Student: The target is UPF0147 protein MA03_06815, from Thermofilaceae.

Target sequence: MAQEMAPQVRTAIEILKQIADDRGVPRNIRRVATEAIEILMDNKMSTGLRAATVISKLDEVSTDPNMPLFARTKIWQVTSLLEQVKD

Starting antibody Fv: VH: EVQLVESGPALVKPTQTLTLTCSFSGFSFSTDIVIISWIRQPPGKALEWLALIASNEYDDYITYSSSLKTRLTISKDTSKSQVVLTMTNMDPVDTATYYCARIEVINGRLLNGLDLWGRGTLVTVSS VL: QPVLTQPPSASGTPGQRVTISCSGSSSLFLLTKISWYQQVPGTAPKLLIYGNSKRASGVPDRFSGSKSATSASLAISGLQSEDEADYYCAAGDFSGGLTTVFGGGTKLTVL

Predicted complex (target, then binder):
């Protein structure tokens, strides 16, 4: 089970957890991080579809001017990891 | 025109503090996320990353090379469109050409590369 | 501390194809994207390839990049005398945020 998760997805989940648990991050952004984790763990979707769906959600929140730069750097890291994920 | 220009002293004595300035034009902290890295290259040797500032008018994110962290400070001067690097306790092994370089952000996405470089400035550390 | 390893030199004749490798740990290559830089002697580096395989603006089609699990490659087809330069690969280091690690560089000689 854990062995089947791509290392890029596992690392993305860890970074997203850091965002979701950080009270310095605005609530709407923490919610998106939580939803992204749920999508990445959804066994009913192919890994590529999970990655693409999360990238789309993160792109939408990236336009939020209230996102602090430290959170932006983490979102950039997640997007970079997930762009490497293929079915 | 989009460009970066490094400035600072050509000669520094051992133990002194080096201050380098990266002046940029064609983009600004008020309209963009500005991401500037400092990189050095000793004569005939490889490129070495030193530090980065990501910044806009309201917020900064700074990171340093782990091996040089205690010697480096990076800051910005928004009114002058400048990024400033200081490096303490200079030693002859720090003789290098110092570059500043940009990472561009396009449509909220990080370009994964240093897309614009200054010409570099040679700093010699000699007694 | 991540390490990117490049051969110290490479050579080719005009018109030929040359490949420059960049290798490192599987964790580094699985978790980062690779960029490539050209440095003509006496000048600043210039971005050739970013995001593993995307050409920077103004870079000819004869430059291409690829990445596998433990290595990356820069290929130069139709080799020209002006391609004689030093070539560097670079990667991010996710343990330190937006940090950059450079390879040791490869000196390309056009014979």
């Amino acid at each position: 089970m854990a062995q089947e998760m791509a290392p890029q997805v596992r690392t993305a989940i860890e970074i997203l957890k850091q965002i979701a648990d950080d009270r310095g991050v605005p609530r709407n952004i923490r919610r998106v991080a939580t939803e992204a984790i749920e999508i990445l763990m959804d066994n009913k979707m192919s890994t590529g579809l999970r990655a693409a769906t999360v990238i789309s959600k993160l792109d939408e929140v990236s336009t939020d001017p209230n996102m602090p730069l430290f959170a932006r750097t983490k979102i950039w890291q997640v997007t970079s990891l997930l762009e490497q994920v293929k079915d | 025109e989009v460009q970066l220009v490094e400035s600072g002293p050509a000669l520094v004595k051992p133990t002194q503090t080096l201050t380098l300035t990266c002046s940029f034009s064609g983009f600004s902290f008020s309209t963009d996320i500005v991401i500037i890295s400092w990189i050095r290259q000793p004569p005939g040797k490889a490129l070495e990353w030193l530090a980065l500032i990501a910044s806009n008018e309201y917020d900064d994110y700074i990171t340093y090379s782990s091996s040089l962290k205690t010697r480096l400070t990076i800051s910005k001067d928004t009114s002058k469109s400048q990024v400033v690097l200081t490096m303490t306790n200079m030693d002859p092994v720090d003789t290098a050409t110092y570059y500043c370089a940009r990472i561009e952000v396009i449509n909220g996405r990080l370009l994964n590369g240093l897309d614009l470089w200054g010409r570099g400035t040679l700093v010699t550390v000699s007694s | 501390q991540p390490v990117l390893t490049q051969p110290p030199s490479a050579s080719g004749t005009p018109g030929q194809r040359v490949t420059i490798s960049c290798s490192g740990s599987s964790s580094l290559f699985l978790l980062t994207k690779i960029s490539w830089y050209q440095q003509v002697p006496g000048t600043a580096p210039k971005l050739l390839i970013y995001g593993n395989s995307k050409r920077a603006s103004g870079v000819p089609d004869r430059f291409s990049g690829s990445k596998s699990a433990t290595s990356a490659s820069l290929a130069i087809s139709g080799l020209q005398s002006e391609d004689e330069a030093d070539y560097y690969c670079a990667a991010g280091d996710f343990s330190g945020g937006l940090t950059t690690v450079f390879g040791g560089g490869t000196k390309l000689t056009v014979l």

Tutor: Every structure and binding change here is computed rather than measured.

Student: I number sequentially along each chain, with H: for heavy, L: for light and no prefix for the target. Take H:Ile33 to Gln with H:Asp59 to Val. The CDR-H1 isoleucine rests against Leu69, Arg72 and Trp76, while the CDR-H2 aspartate touches Leu69 and hydrogen-bonds to its backbone. Is the predicted effect on affinity positive, negative, or null?

Tutor: Strongly negative. No reliable bound structure emerges. Losing a hydrophobic contact or a hydrogen bond could each hurt, and this variant cannot separate them.

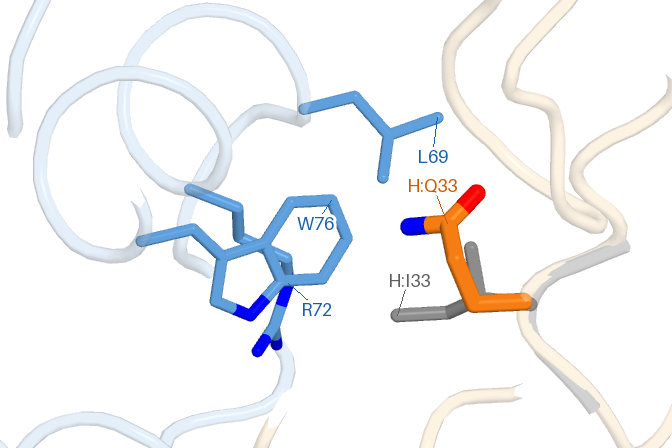
H:Ile33 to Gln overlaid on the baseline pose, with the old side chain gray, the new one orange, and target Leu69, Arg72 and Trp76 blue. Dashes in these pictures mark polar contacts in a single prediction; the text counts only contacts that most of the models share.

Student: H:Ile35, in CDR-H1, lies against Trp76. Is H:Ile35 to Thr predicted to bind better, worse, or the same as the baseline?

Tutor: About the same. The smaller, more polar threonine only grazes Trp76, suggesting that close packing here is dispensable.

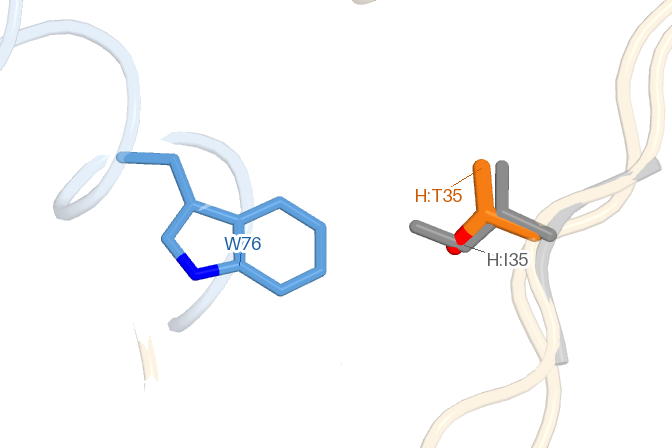
H:Ile35 to Thr beside target Trp76.

Student: H:Ala54 in CDR-H2 brushes Leu69. H:Arg109 in CDR-H3 touches Thr79 and forms salt bridges with target Asp59 and Glu83. What's the modelled binding outcome of H:Ala54 to Pro with H:Arg109 to Ile?

Tutor: A reduction. Proline settles against Leu69, but isoleucine only skims target Asp59, Ser62 and Arg72. The binder shifts: H:Tyr58 meets Pro68 and Leu69, H:Asn112 meets Trp76, and H:Ile33 loses its packing. The missing salt bridges are a plausible cause, though proline may contribute.

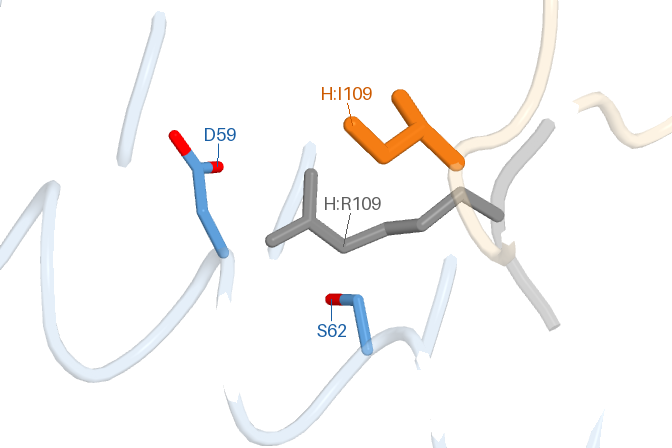
H:Arg109 to Ile near target Asp59 and Ser62, with the old binder overlaid on the new pose.

Student: H:Tyr61 in CDR-H2 leans on Phe70 and Thr73, and H:Ile35 on Trp76. Is H:Ile35 to Leu with H:Tyr61 to Val expected to make the binder stick better?

Tutor: No, predicted binding is far worse, with no trustworthy pose. Valine probably cannot span the space the aromatic ring fills, but leucine's different branching could also matter.

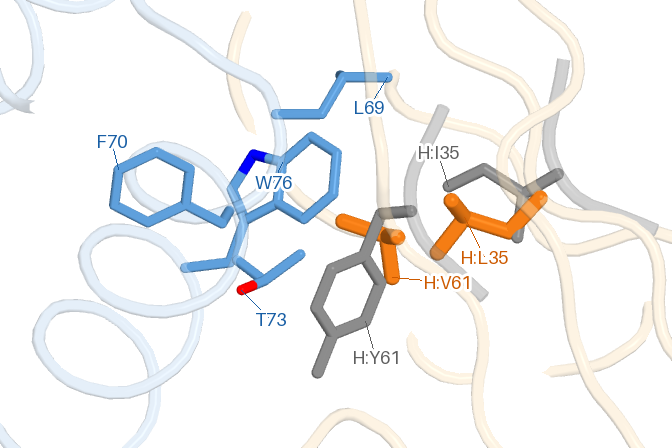
H:Tyr61 to Val and H:Ile35 to Leu overlaid on the baseline pose, with target Leu69, Phe70, Thr73 and Trp76.

Student: H:Leu110 in CDR-H3 contacts Trp76. L:Leu30 in CDR-L1 touches Pro7, and its backbone hydrogen-bonds to Gln8 and Gln84. Is the computed effect of H:Leu110 to Thr with L:Leu30 to His positive, negative, or null?

Tutor: Essentially null. Threonine keeps Trp76, and histidine keeps Pro7 and Gln8. L:Leu31 takes over the backbone bond to Gln84 and reaches Pro7, while L:Leu98 loses Thr73. Most contacts survive, which may explain the tolerance.

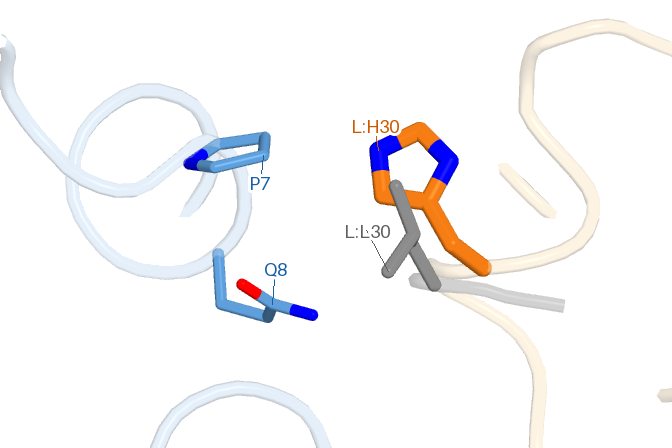
L:Leu30 to His beside target Pro7 and Gln8.

Student: H:Asp59 to Met alone replaces the side chain bonded to Leu69's backbone. Is predicted binding better, worse, or the same?

Tutor: Far worse, and the binder cannot be placed with confidence. Methionine offers hydrophobic surface, but presumably cannot replace the carboxylate as a hydrogen-bond acceptor.

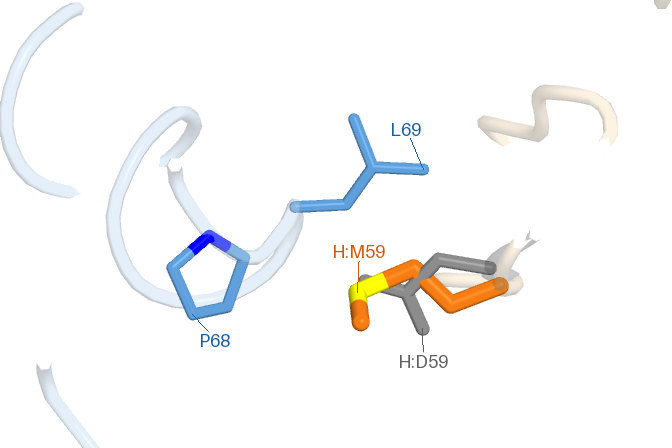
H:Asp59 to Met beside target Pro68 and Leu69.

Student: At that same Leu69 contact, what's the predicted outcome of H:Asp59 to Val by itself?

Tutor: A large reduction, again without a dependable pose. Valine's side chain cannot hydrogen-bond, which fits the same explanation. This swap is therefore damaging even without H:Ile33 to Gln, whose own effect remains unknown.

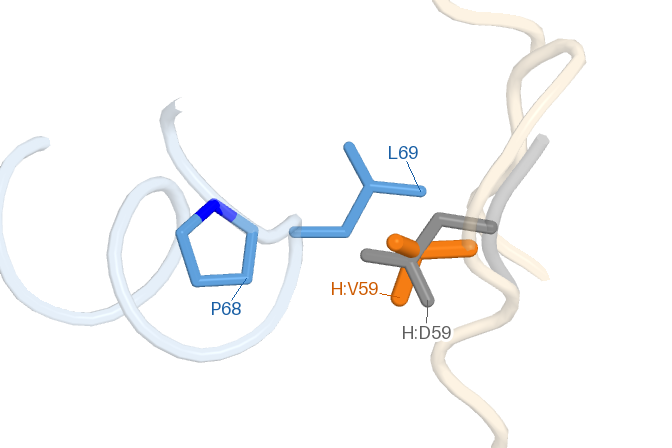
H:Asp59 to Val overlaid on the baseline pose, near target Pro68 and Leu69.

Student: L:Leu98 in CDR-L3 sits against Thr73 and Trp76. Does L:Leu98 to Pro improve modelled binding?

Tutor: No, it makes it worse. Proline holds no consistent contact with the target, probably because its compact ring lacks leucine's reach or constrains the loop.

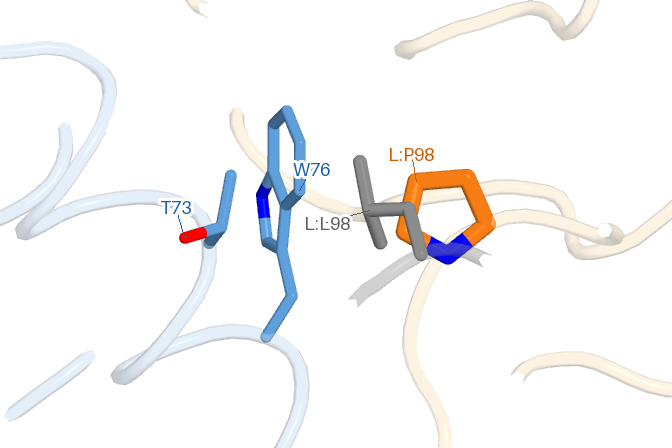
L:Leu98 to Pro with target Thr73 and Trp76.

Student: L:Leu31 in CDR-L1 nestles against Thr11 and Leu81. Is the expected effect of L:Leu31 to Gly on affinity positive, negative, or null?

Tutor: Roughly null. The side-chain packing disappears, but glycine's backbone hydrogen-bonds to Ser80, which may compensate.

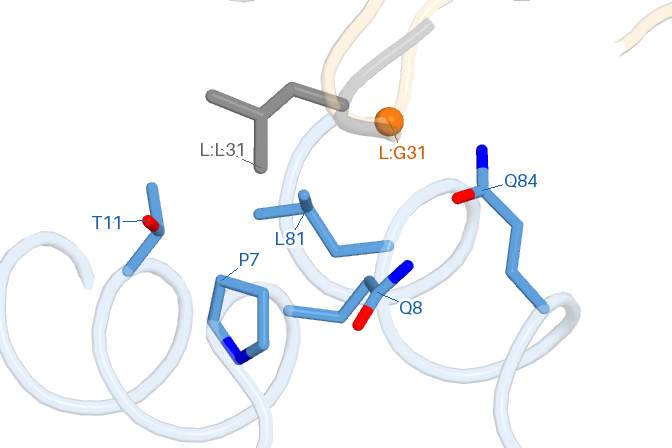
L:Leu31 to Gly among target Pro7, Gln8, Thr11, Leu81 and Gln84.

Student: Return to H:Leu110, on Trp76, and L:Leu30, contacting Pro7, Gln8 and Gln84. Is H:Leu110 to Ile with L:Leu30 to Glu predicted to be better, worse, or the same?

Tutor: Better, so this variant replaces the starting design as the baseline. Isoleucine stays on Trp76, and glutamate keeps Pro7 and the backbone bond to Gln8, though not the one to Gln84. L:Leu98 loses Thr73. These contacts don't explain the gain, and neither swap can be credited alone.

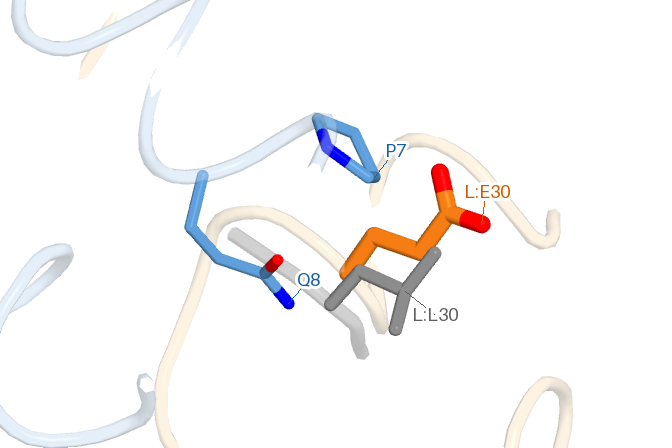
L:Leu30 to Glu beside target Pro7 and Gln8.

Student: With L:Glu30 now at Pro7 and Gln8, and H:Tyr61 against Phe70 and Thr73, what's the computed binding outcome of H:Tyr61 to Leu with L:Glu30 to Asp?

Tutor: A reduction. Aspartate preserves glutamate's contacts, whereas leucine only brushes Leu69 and Thr73. That points toward the lost aromatic ring, although the swap isn't isolated.

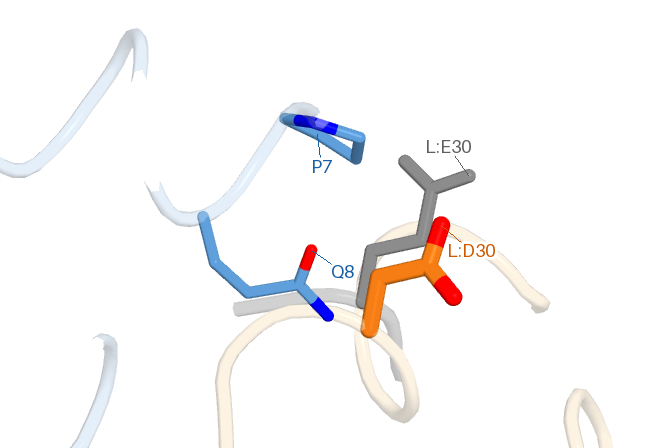
L:Glu30 to Asp beside target Pro7 and Gln8.

Student: L:Lys33 in CDR-L1 lies along Ser80 and Gln84 and forms a salt bridge with Glu83. Is L:Lys33 to Asn expected to make the binder stick better?

Tutor: Yes, predicted binding improves, and the swap joins the baseline. Asparagine hydrogen-bonds to Ser80's backbone. H:Asn112 also bonds to Ser80, H:Arg109 gains packing against target Asp59, and L:Leu31 reaches Pro7, while framework L:Lys67 loses its bond to Gln84. The shorter side chain may permit a closer fit that outweighs the lost salt bridge.

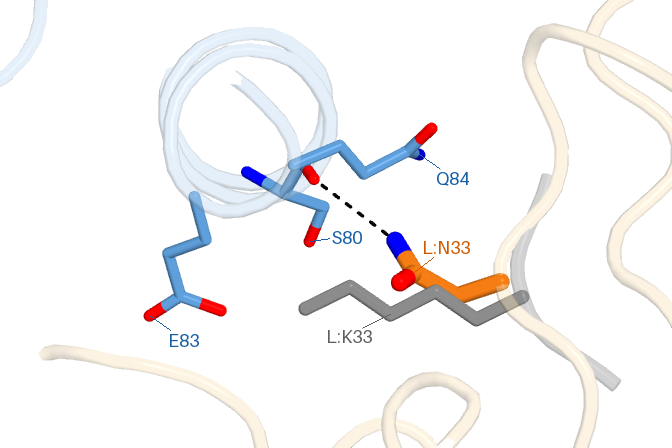
L:Lys33 to Asn with target Ser80, Glu83 and Gln84.

Student: H:Asn107 in CDR-H3 just grazes Ser62. Is the predicted effect of H:Asn107 to Ser positive, negative, or null?

Tutor: About null, so the baseline stands. Serine makes no lasting target contact, and there seems little to lose here.

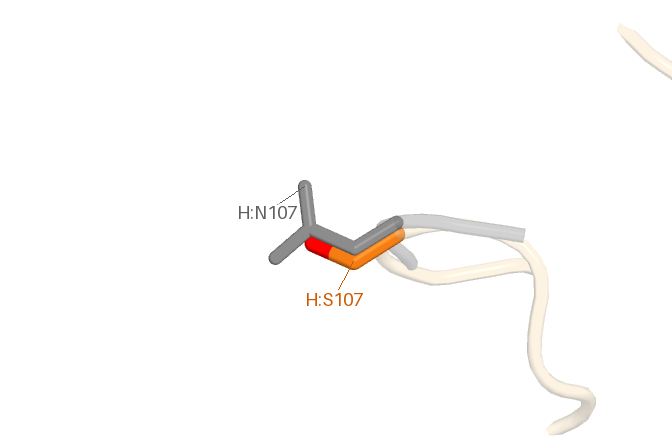
H:Asn107 to Ser, with no target residue near enough to draw.

Student: H:Tyr58 in CDR-H2 lightly touches Pro65. Is H:Tyr58 to Asn better, worse, or the same for modelled binding?

Tutor: Much the same. Asparagine has a similarly faint contact with Pro65, so this ring apparently adds little.

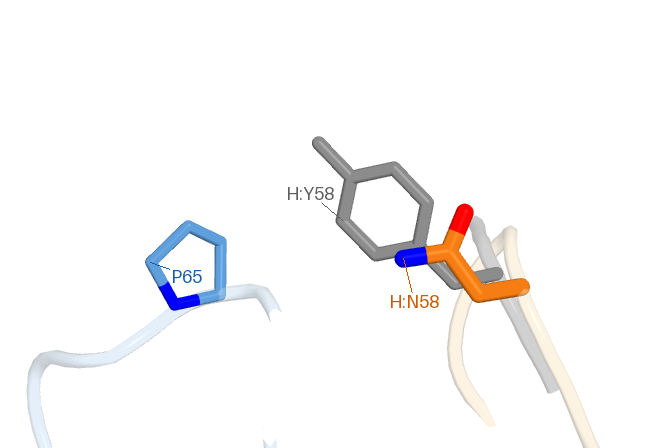
H:Tyr58 to Asn near target Pro65.

Student: L:Leu31 now contacts Pro7, Gln8, Thr11 and Leu81, with its backbone bonded to Gln84. What's the predicted binding outcome of L:Leu31 to Glu?

Tutor: A reduction. Glutamate retains only Thr11. L:Lys67 regains its bond to Gln84, but H:Arg109 loses its packing against target Asp59. Since glycine is tolerated, albeit on an earlier baseline, the likely trouble is putting charge in a partly hydrophobic patch, more than simply removing leucine.

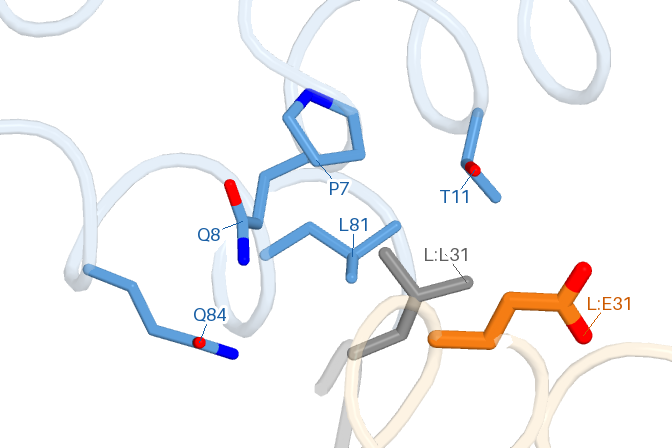
L:Leu31 to Glu among target Pro7, Gln8, Thr11, Leu81 and Gln84.

Student: L:Asn52 in CDR-L2 skims Gln84. Does L:Asn52 to Ser strengthen computed binding?

Tutor: No, it stays roughly where it is. Serine has no stable target contact. The backbone of L:Phe94 gains a hydrogen bond to Gln77, while L:Lys54 loses a salt bridge with Glu83 and H:Arg109 its packing against target Asp59. These changes may offset each other.

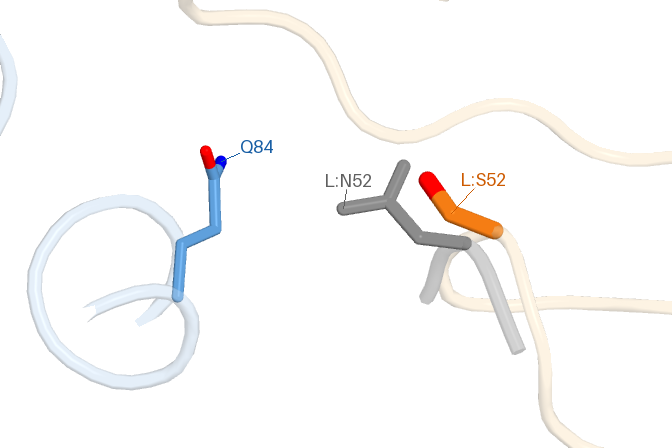
L:Asn52 to Ser near target Gln84.

Student: H:Ile33 still rests on Leu69, Arg72 and Trp76, and H:Asp59 still bonds to Leu69's backbone. Is the predicted effect of H:Ile33 to Thr with H:Asp59 to Arg positive, negative, or null?

Tutor: Strongly negative. Threonine keeps only Trp76, and arginine merely grazes Leu69. H:Tyr61 picks up Leu69 and the L:Phe94 backbone bonds to Gln77, without rescuing the variant. Losing aspartate's hydrogen bond fits the earlier results, though reduced packing at H:33 may add to the cost.

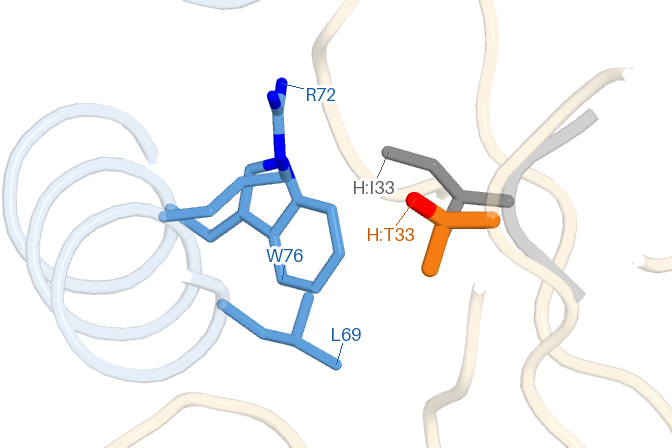
H:Ile33 to Thr with target Leu69, Arg72 and Trp76.

Student: Which design comes out best overall?

Tutor: The baseline carrying H:Leu110 to Ile, L:Leu30 to Glu and L:Lys33 to Asn. It is predicted to bind far better than the start, with a confidently modelled interface.

Final design: VH: EVQLVESGPALVKPTQTLTLTCSFSGFSFSTDIVIISWIRQPPGKALEWLALIASNEYDDYITYSSSLKTRLTISKDTSKSQVVLTMTNMDPVDTATYYCARIEVINGRILNGLDLWGRGTLVTVSS VL: QPVLTQPPSASGTPGQRVTISCSGSSSLFELTNISWYQQVPGTAPKLLIYGNSKRASGVPDRFSGSKSATSASLAISGLQSEDEADYYCAAGDFSGGLTTVFGGGTKLTVL

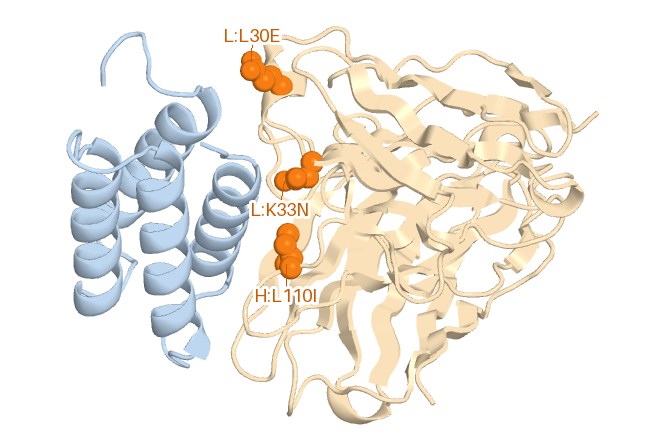
The whole final complex, with the target pale blue, the binder pale orange, and side chains that differ from the start as orange spheres.

Student: So what does this target want from a binder?

Tutor: The predictions most clearly favor aspartate at H:59, hydrogen-bonded to Leu69's backbone. They also favor tyrosine at H:61 against Phe70 and Thr73, and arginine at H:109 pairing with target Asp59 and Glu83, though that evidence comes from combined swaps.

Trp76 is surrounded by hydrophobic side chains: H:Ile33, H:Ile35, H:Val105, H:Ile110 and L:Leu98. Threonine appears tolerable at H:35 and H:110. Near Ser80, a short, neutral asparagine at L:33 is preferred to lysine, while L:Glu30 and H:Ile110 are favored as a pair. The peripheral H:58, H:107 and L:52 accept the small polar replacements tried.

The predictions argue against replacing H:Asp59, putting proline at L:98 or placing negative charge at L:31, and, less certainly, against removing the ring at H:61 or the positive charge at H:109.